The binder covers a largely hydrophobic surface on an inorganic polyphosphate/ATP-NAD kinase from Enterobacteriaceae, made of a helix, neighbouring strands and the loops around them. All structures and binding outcomes here are computational predictions, and none comes from an assay.

The target sequence: MNNHFKCIGIVGHPRHPTALTTHEMLYRWLCTKGYEVIVEQQIAHELQLKNVKTGTLAEIGQLADLAVVVGGDGNMLGAARTLARYDIKVIGINRGNLGFPD

The starting design, a 91-residue minibinder: QFTFFSKDDLGGYTINIIISEKDKNGDITALLAFGEPGDDKIYLVELKITKDGDYTFTPLNDDKKEIIKKKAEKLYKKYKKKIIKEIKKLQ

In silico complex, binder last:
């Protein structure tokens, strides 16, 4: 990433045990790099993530420069639809071959 | 921003570059996600590339680090040109 991303949202419902740890790994790595990080609050509660900053999807849309969507295509489509009205970039990470255009 | 690569030769891994940073020395740090078709596992790996082209992979997973590292290195060697091209788009 270049220098202009400052706040990153983490969204998307995990489907599998490996995906359950992905939110935490991503959160902690991004924090060590100096980013402000916001996890979607419903997901943080479901995963019982401790000591993480949370927000609604709307708050992420308003505050973050980038949203990272964890999970399958349904999570990506849902997040993209909701976030489309905000000035935020959205990328997906998933198990499939789906690349998302920038 | 976010591309996937063909996976034909190596069991069909996908590669997503989540984020990439370039420091003042020209060294690049990137976070990559690798996915296998037919498997829901996502491997998160930090890639560091020096300005001289040396590279280091550090998996974020606590377990299976050597296996994940070796998979990442194999995919990188095969798709290095495309991975670097995509990293530069994020700069």
């Amino acid at each position: 990433m270049n220098n202009h991303f400052k706040c990153i949202g983490i969204v998307g419902h995990p489907r599998h045990p490996t995906a359950l740890t992905t939110h935490e790994m991503l959160y902690r790595w991004l924090c060590t790099k100096g980013y402000e990080v916001i996890v979607e609050q419903q997901i943080a509660h479901e995963l019982q993530l401790k000591n993480v900053k949370t927000g609604t999807l709307a708050e992420i849309g308003q505050l973050a420069d980038l949203a990272v969507v964890v999970g399958g295509d349904g999570n990506m489509l849902g997040a993209a639809r909701t976030l489309a009205r905000y000035d935020i970039k959205v990328i997906g990470i998933n198990r499939g071959n789906l690349g998302f255009p920038d | 921003q976010f591309t996937f690569f063909s996976k034909d030769d190596l069991g069909g891994y996908t590669i997503n570059i989540i984020i990439s940073e370039k420091d003042k020395n020209g060294d690049i740090t990137a976070l990559l996600a690798f996915g296998e078709p037919g498997d829901d596992k996502i491997y998160l790996v930090e890639l560091k590339i020096t300005k001289d082209g040396d590279y280091t992979f550090t998996p974020l997973n606590d377990d299976k680090k050597e296996i994940i590292k070796k998979k990442a290195e194999k995919l990188y060697k095969k798709y290095k040109k495309k991975i670097i091209k995509e990293i530069k788009k994020l700069q």

Every change is made in the binder, and each mutant is built on and compared with the current lead, initially the starting design.

Problem 1. Is predicted binding diminished by changing isoleucine 18 to serine and glutamate 21 to histidine?

Solution. Yes, diminished. Ile18 rests against the target's Val68, Ile91 and Ile93, whereas the small, polar serine reaches only Ile93. His21 retains a hydrogen bond to target Tyr35 but loses the packing against it and Met1, and the binder shifts. Poorer hydrophobic filling is a likely cause, though neither change is tested alone.

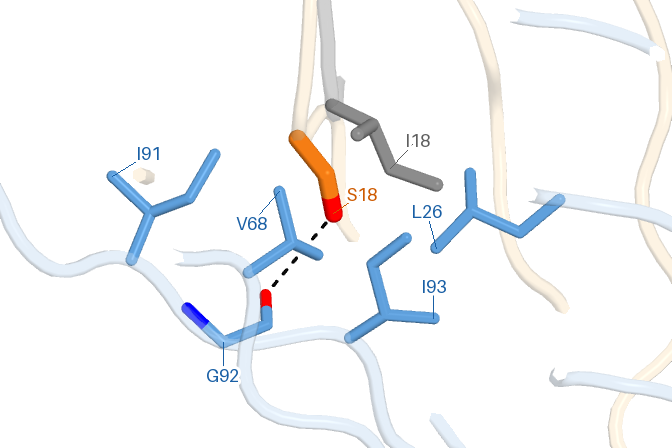
Isoleucine 18 to serine, with the old side chain gray, the new one orange, and target residues including Val68, Ile91 and Ile93 blue. Here and below, any dashes link polar atoms that lie close in one sampled model; the text goes by what most predictions agree on, which may be fewer bonds.

Problem 2. State whether isoleucine 17 to valine with glutamate 21 to glutamine is predicted to be favourable or unfavourable for binding.

Solution. Favourable, and this mutant becomes the lead. Gln21 keeps its hold on target Tyr35 and adds a hydrogen bond to the backbone of Lys33, plausibly because an amide can donate hydrogen bonds where a carboxylate cannot. Val17, on the same strand, only grazes target Ile91, while the binder's Ile19 gains contact with Ile8. The credit belongs to the pair.

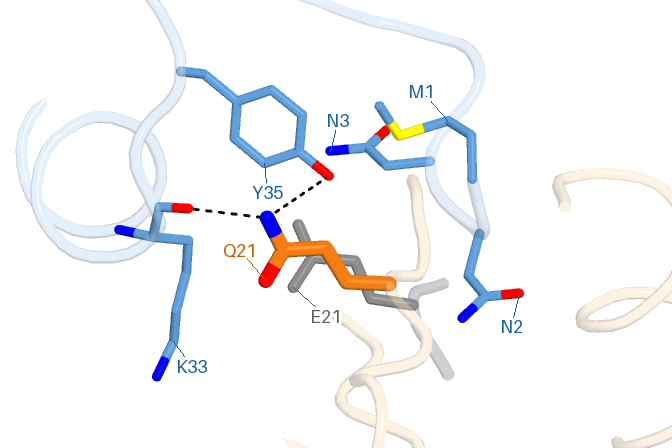
Glutamate 21 to glutamine, near target Met1, Lys33 and Tyr35.

Problem 3. Do threonine 3 to isoleucine, phenylalanine 5 to arginine, tyrosine 13 to alanine and aspartate 40 to glutamate together weaken or strengthen modelled binding?

Solution. They strengthen it, and all four are carried forward. In the first strand, Arg5 now lies against target Gly99 and Ile3 brushes Asp102. Position 13 makes no lasting contact either way. In its loop, Glu40 gives up the aspartate's salt bridge to target Arg15 and hydrogen bond to His16, so the contacts do not readily explain the gain.

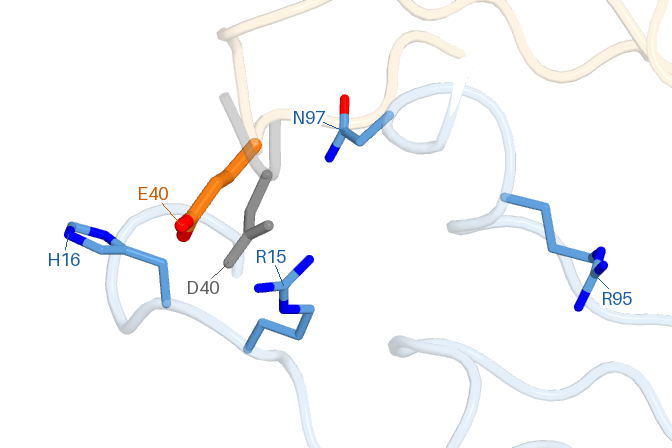
Aspartate 40 to glutamate, near target Arg15, His16, Arg95 and Asn97.

Problem 4. Would you keep or drop the mutant with glutamine 1 to tyrosine and glutamate 40 to tyrosine?

Solution. Drop it; predicted binding suffers. Tyr1 preserves the contacts with target Ile91 and the Gly92 backbone, and also reaches Met76. Tyr40 leans on target His16, replacing light contacts with several polar residues. Losing an acid near target Arg15 may matter, but the contacts give no clear reason.

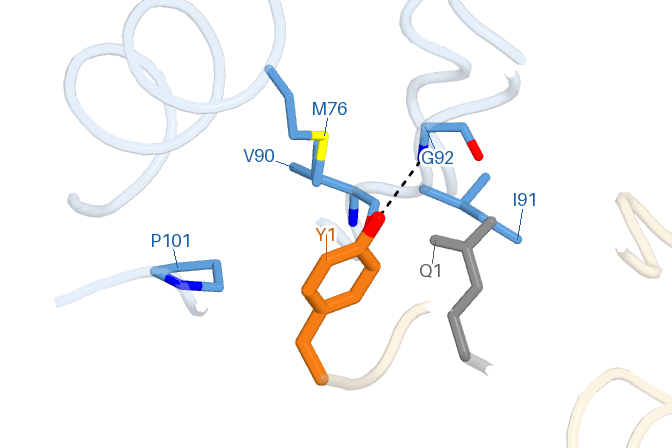
Glutamine 1 to tyrosine, with the old binder laid onto the new pose, near target Met76, Ile91 and Gly92.

Problem 5. Does the mutant with alanine 30 to phenylalanine and glutamate 36 to glutamine lose predicted affinity?

Solution. Yes, a great deal. Neither position has much contact with the target before or after, yet the binder moves, its Ile19 leaving target Leu66 and its Gln21 losing the hydrogen bond to Tyr35. A bulky ring in place of alanine may disturb the binder's own sheet.

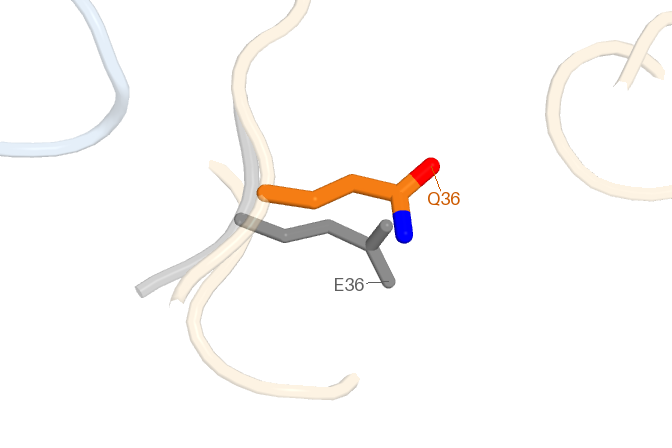
Glutamate 36 to glutamine, with no target residue close enough to be drawn.

Problem 6. Is predicted binding diminished by glutamine 1 to leucine, threonine 14 to serine, glutamine 21 to valine and aspartate 39 to asparagine?

Solution. Yes, greatly. Each position loses hydrogen bonding to the target: 1 to Gly92, 14 to Gly96, 21 to Lys33 and Tyr35, and 39 to Asn97. Leu1 and Val21 still pack, but their hydrocarbon side chains cannot replace polar links. The combined loss probably accounts for the decline.

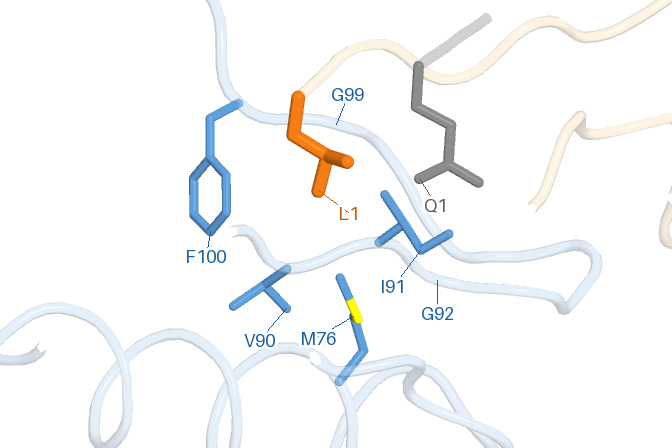
Glutamine 1 to leucine, with the old binder laid onto the new pose, near target Ile91, Gly92 and Phe100.

Problem 7. State whether isoleucine 18 to tyrosine with glutamine 21 to glutamate is predicted to be favourable or unfavourable.

Solution. Strongly unfavourable. Tyr18 hydrogen-bonds to the backbone of target Asn94 but leaves Val68, and Glu21 loses the bond to the Lys33 backbone. The binder shifts, pulling its Ile19 off target Phe5, Ile8 and Tyr35. Serine and tyrosine both miss Val68, suggesting that isoleucine fits this site, although each comes with a change at 21.

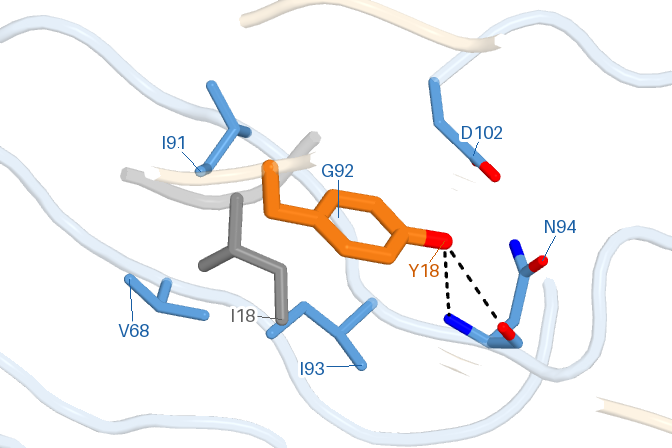
Isoleucine 18 to tyrosine, near target Val68, Ile91, Ile93 and Asn94.

Problem 8. Does asparagine 16 to glutamine weaken or strengthen modelled binding?

Solution. It strengthens it, giving a new lead. Asn16, on the same strand as Ile18, only skims target Gly92 and Ile93. Gln16 hydrogen-bonds to the Gly92 backbone and settles against Ile93. This change stands alone, so it earns the credit, probably because the extra methylene brings the amide within reach.

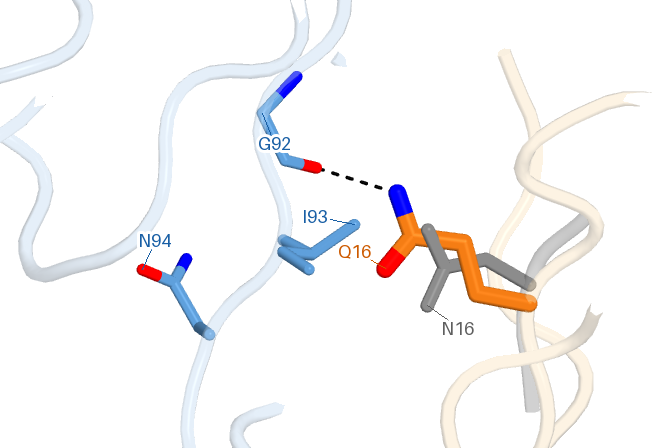
Asparagine 16 to glutamine, near target Gly92, Ile93 and Asn94.

Problem 9. Would you keep or drop the mutant with glutamate 40 to methionine, isoleucine 42 to proline, glutamate 46 to arginine and glutamine 91 to leucine?

Solution. Drop it; predicted binding suffers badly. In the lead, Glu40 now hydrogen-bonds to target His16, and Met40 loses that bond. Pro42, which has no backbone NH, loses a backbone hydrogen bond to target Thr22, along with packing on Ile93 and Asn94. Arg46 forfeits the salt bridge to target Lys33 and the hydrogen bond to Trp29, and Leu91 loses its backbone pairing with His4. The binder shifts, and any of these losses could contribute.

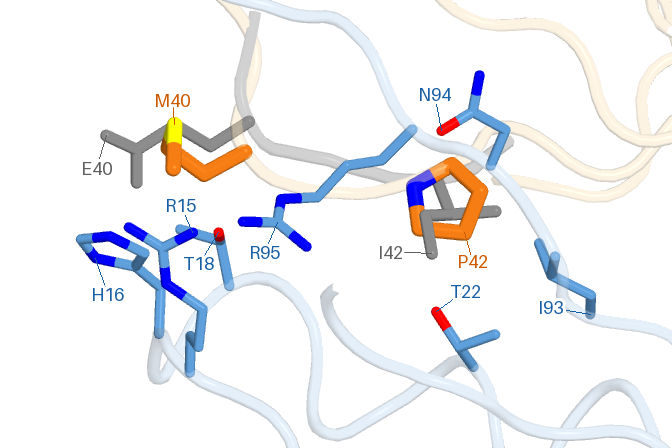
Isoleucine 42 to proline and glutamate 40 to methionine, near target His16, Thr22, Ile93 and Asn94.

Problem 10. Does the mutant with serine 20 to alanine and glutamate 36 to arginine lose predicted affinity?

Solution. No, it is about the same, and the lead stays. Position 20 bonds to target Tyr35 through its backbone, which alanine does equally well. Arg36, in a loop, makes only glancing contact with target Asn97.

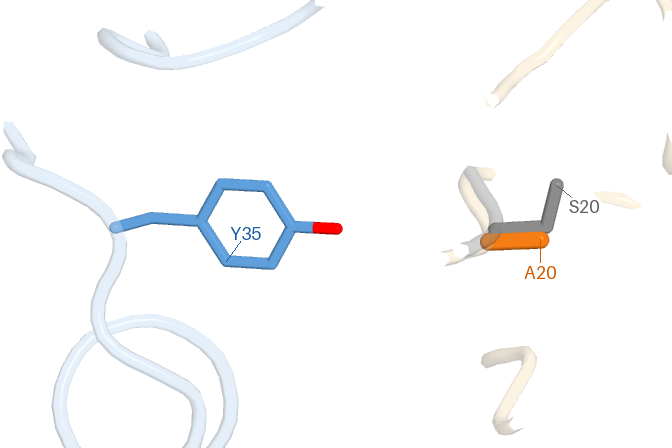
Serine 20 to alanine, beside target Tyr35.

Problem 11. Is predicted binding diminished by serine 20 to leucine, lysine 22 to isoleucine, alanine 30 to valine and lysine 89 to methionine?

Solution. Yes, severely. Positions 20 and 22 lose their backbone hydrogen bonds to target Tyr35 and Asn3, and none of the new side chains finds a stable contact. The binder shifts, and its Ile18 leaves target Val68. Extra bulk at 20 or 30 may unseat the strands, but the changes cannot be separated.

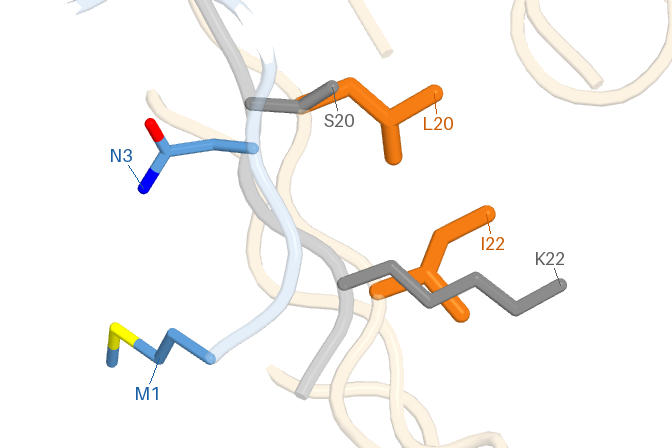
Lysine 22 to isoleucine and serine 20 to leucine, near target Met1 and Asn3.

Problem 12. State whether glutamate 36 to arginine with phenylalanine 57 to leucine is predicted to be favourable or unfavourable.

Solution. Strongly unfavourable. Position 57 stays clear of the target and Arg36 merely brushes Arg95. Even so, the binder moves, and its Ile18, Ile19 and Ser20 lose their links to target Val68, Leu66 and Tyr35, respectively. The effect seems indirect, perhaps involving the binder's internal packing.

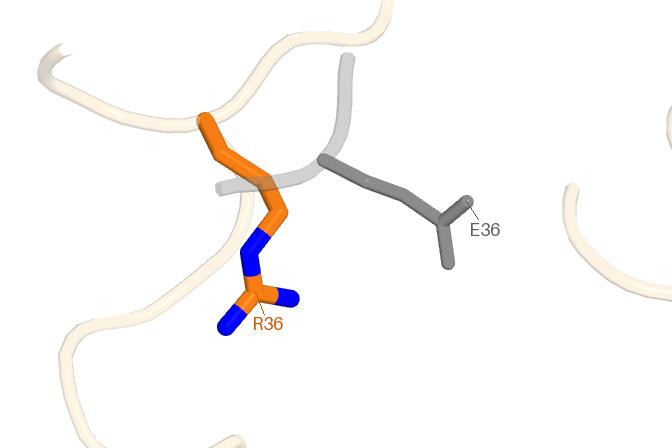
Glutamate 36 to arginine, with no target residue near enough to be shown.

Problem 13. Does glutamate 36 to arginine with lysine 41 to glutamate weaken or strengthen modelled binding?

Solution. It weakens it greatly. Lys41 lightly touches target Thr18 and Thr21, whereas Glu41 and Arg36 both graze Arg95. The binder shifts and again loses those links from Ile18, Ile19 and Ser20. Reversing both charges may rearrange the loop, but such faint contacts do not explain so large a decline.

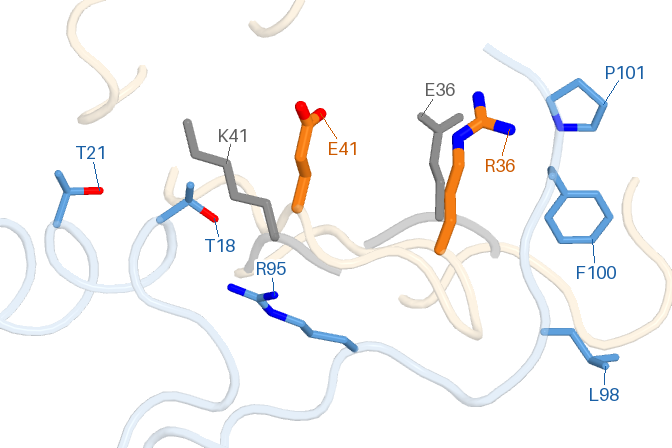
Glutamate 36 to arginine and lysine 41 to glutamate, near target Thr18, Thr21 and Arg95.

Problem 14. Would you keep or drop the mutant with aspartate 39 to glutamate, glutamate 40 to lysine, lysine 41 to isoleucine and glutamate 46 to arginine?

Solution. Drop it; predicted binding suffers badly. No reliable bound arrangement emerges, so the new contacts are unknown. In the lead, Glu40 engages target His16 and Arg95, and Glu46 pairs with Lys33. Making both positive plausibly sets them against these basic patches.

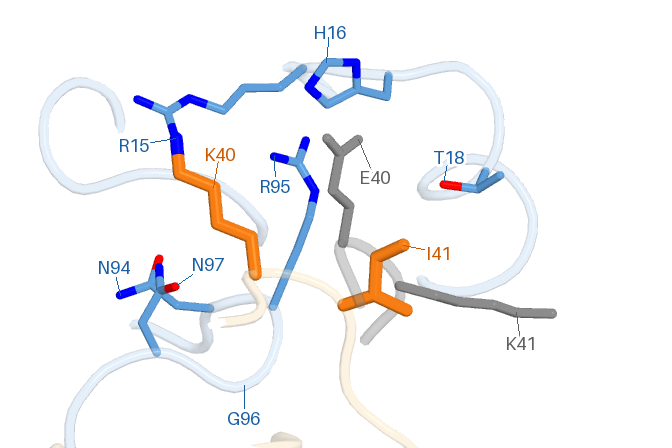
Glutamate 40 to lysine and lysine 41 to isoleucine, laid onto the earlier design's pose, near target Arg15, His16 and Arg95.

Problem 15. Does the glutamine 1 to serine mutant lose predicted affinity?

Solution. No, it is roughly preserved, and the lead is unchanged. Ser1 still touches target Ile91 but lacks the hydrogen bond to the Gly92 backbone. That bond, at the binder's tip, appears to contribute little.

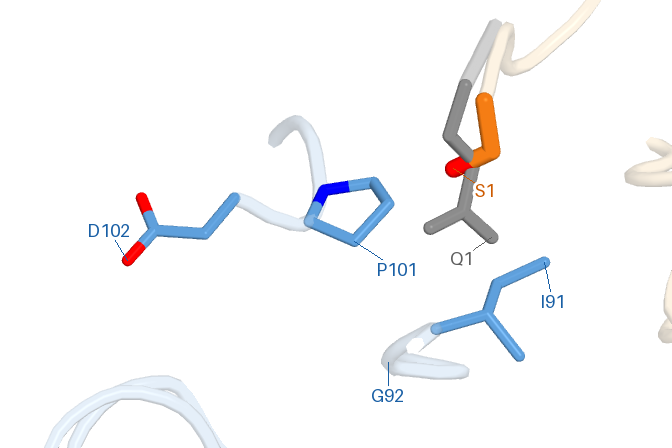
Glutamine 1 to serine, near target Ile91, Gly92 and Pro101.

Problem 16. Is predicted binding diminished by glutamate 36 to arginine alone?

Solution. Yes, diminished. Neither side chain holds a contact with the target, yet the binder shifts, its Ile18 leaving target Val68 and its Ser20 losing the bond to Tyr35. This change may therefore contribute to the larger declines in Problems 12 and 13. It is tolerated alongside alanine 20, however, so simple charge repulsion is not a full explanation.

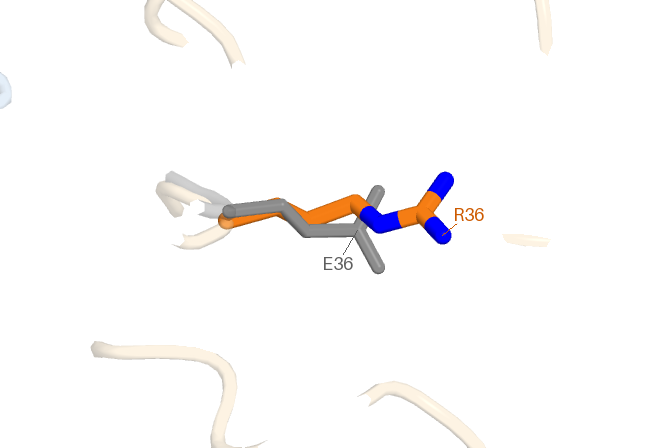
Glutamate 36 to arginine, with no target residue within drawing range.

The best design is the mutant from Problem 8, with a confidently modelled interface and far better predicted binding than the start. It carries Ile3, Arg5, Ala13, Gln16, Val17, Gln21 and Glu40.

Its sequence: QFIFRSKDDLGGATIQVIISQKDKNGDITALLAFGEPGDEKIYLVELKITKDGDYTFTPLNDDKKEIIKKKAEKLYKKYKKKIIKEIKKLQ

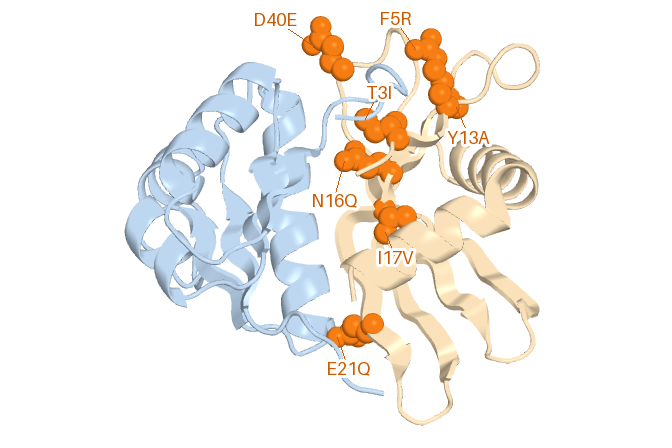
The whole final complex, with the target pale blue, the binder pale orange and side chains that differ from the start as orange spheres.

The predictions favour a hydrophobic centre. The binder's Ile18 fits against target Val68, Ile91 and Ile93, and its Ile19 sits among Phe5, Ile8, Trp29, Leu30, Tyr35 and Leu66. Binder Leu31, Ile42, Leu44 and Leu60 cover the target helix from Thr22 to Trp29.

Around this centre, they favour polar side chains that reach a partner: glutamine at 16 for the target's Gly92 backbone, glutamine at 21 for Lys33 and Tyr35, and glutamates at 40 for His16 and at 46 for Trp29 and Lys33. Of these, only Gln16 is supported by a change made alone. Serine is tolerated at position 1, and a small residue suits position 20.

The predictions argue against arginine at 36 and, on the evidence of combined changes only, against serine or tyrosine at 18, bulk at 20 or 30, proline at 42, and positive charge at 40 or 46. Even residues that scarcely meet the target deserve care, since changing them can move the binder's central strand out of place.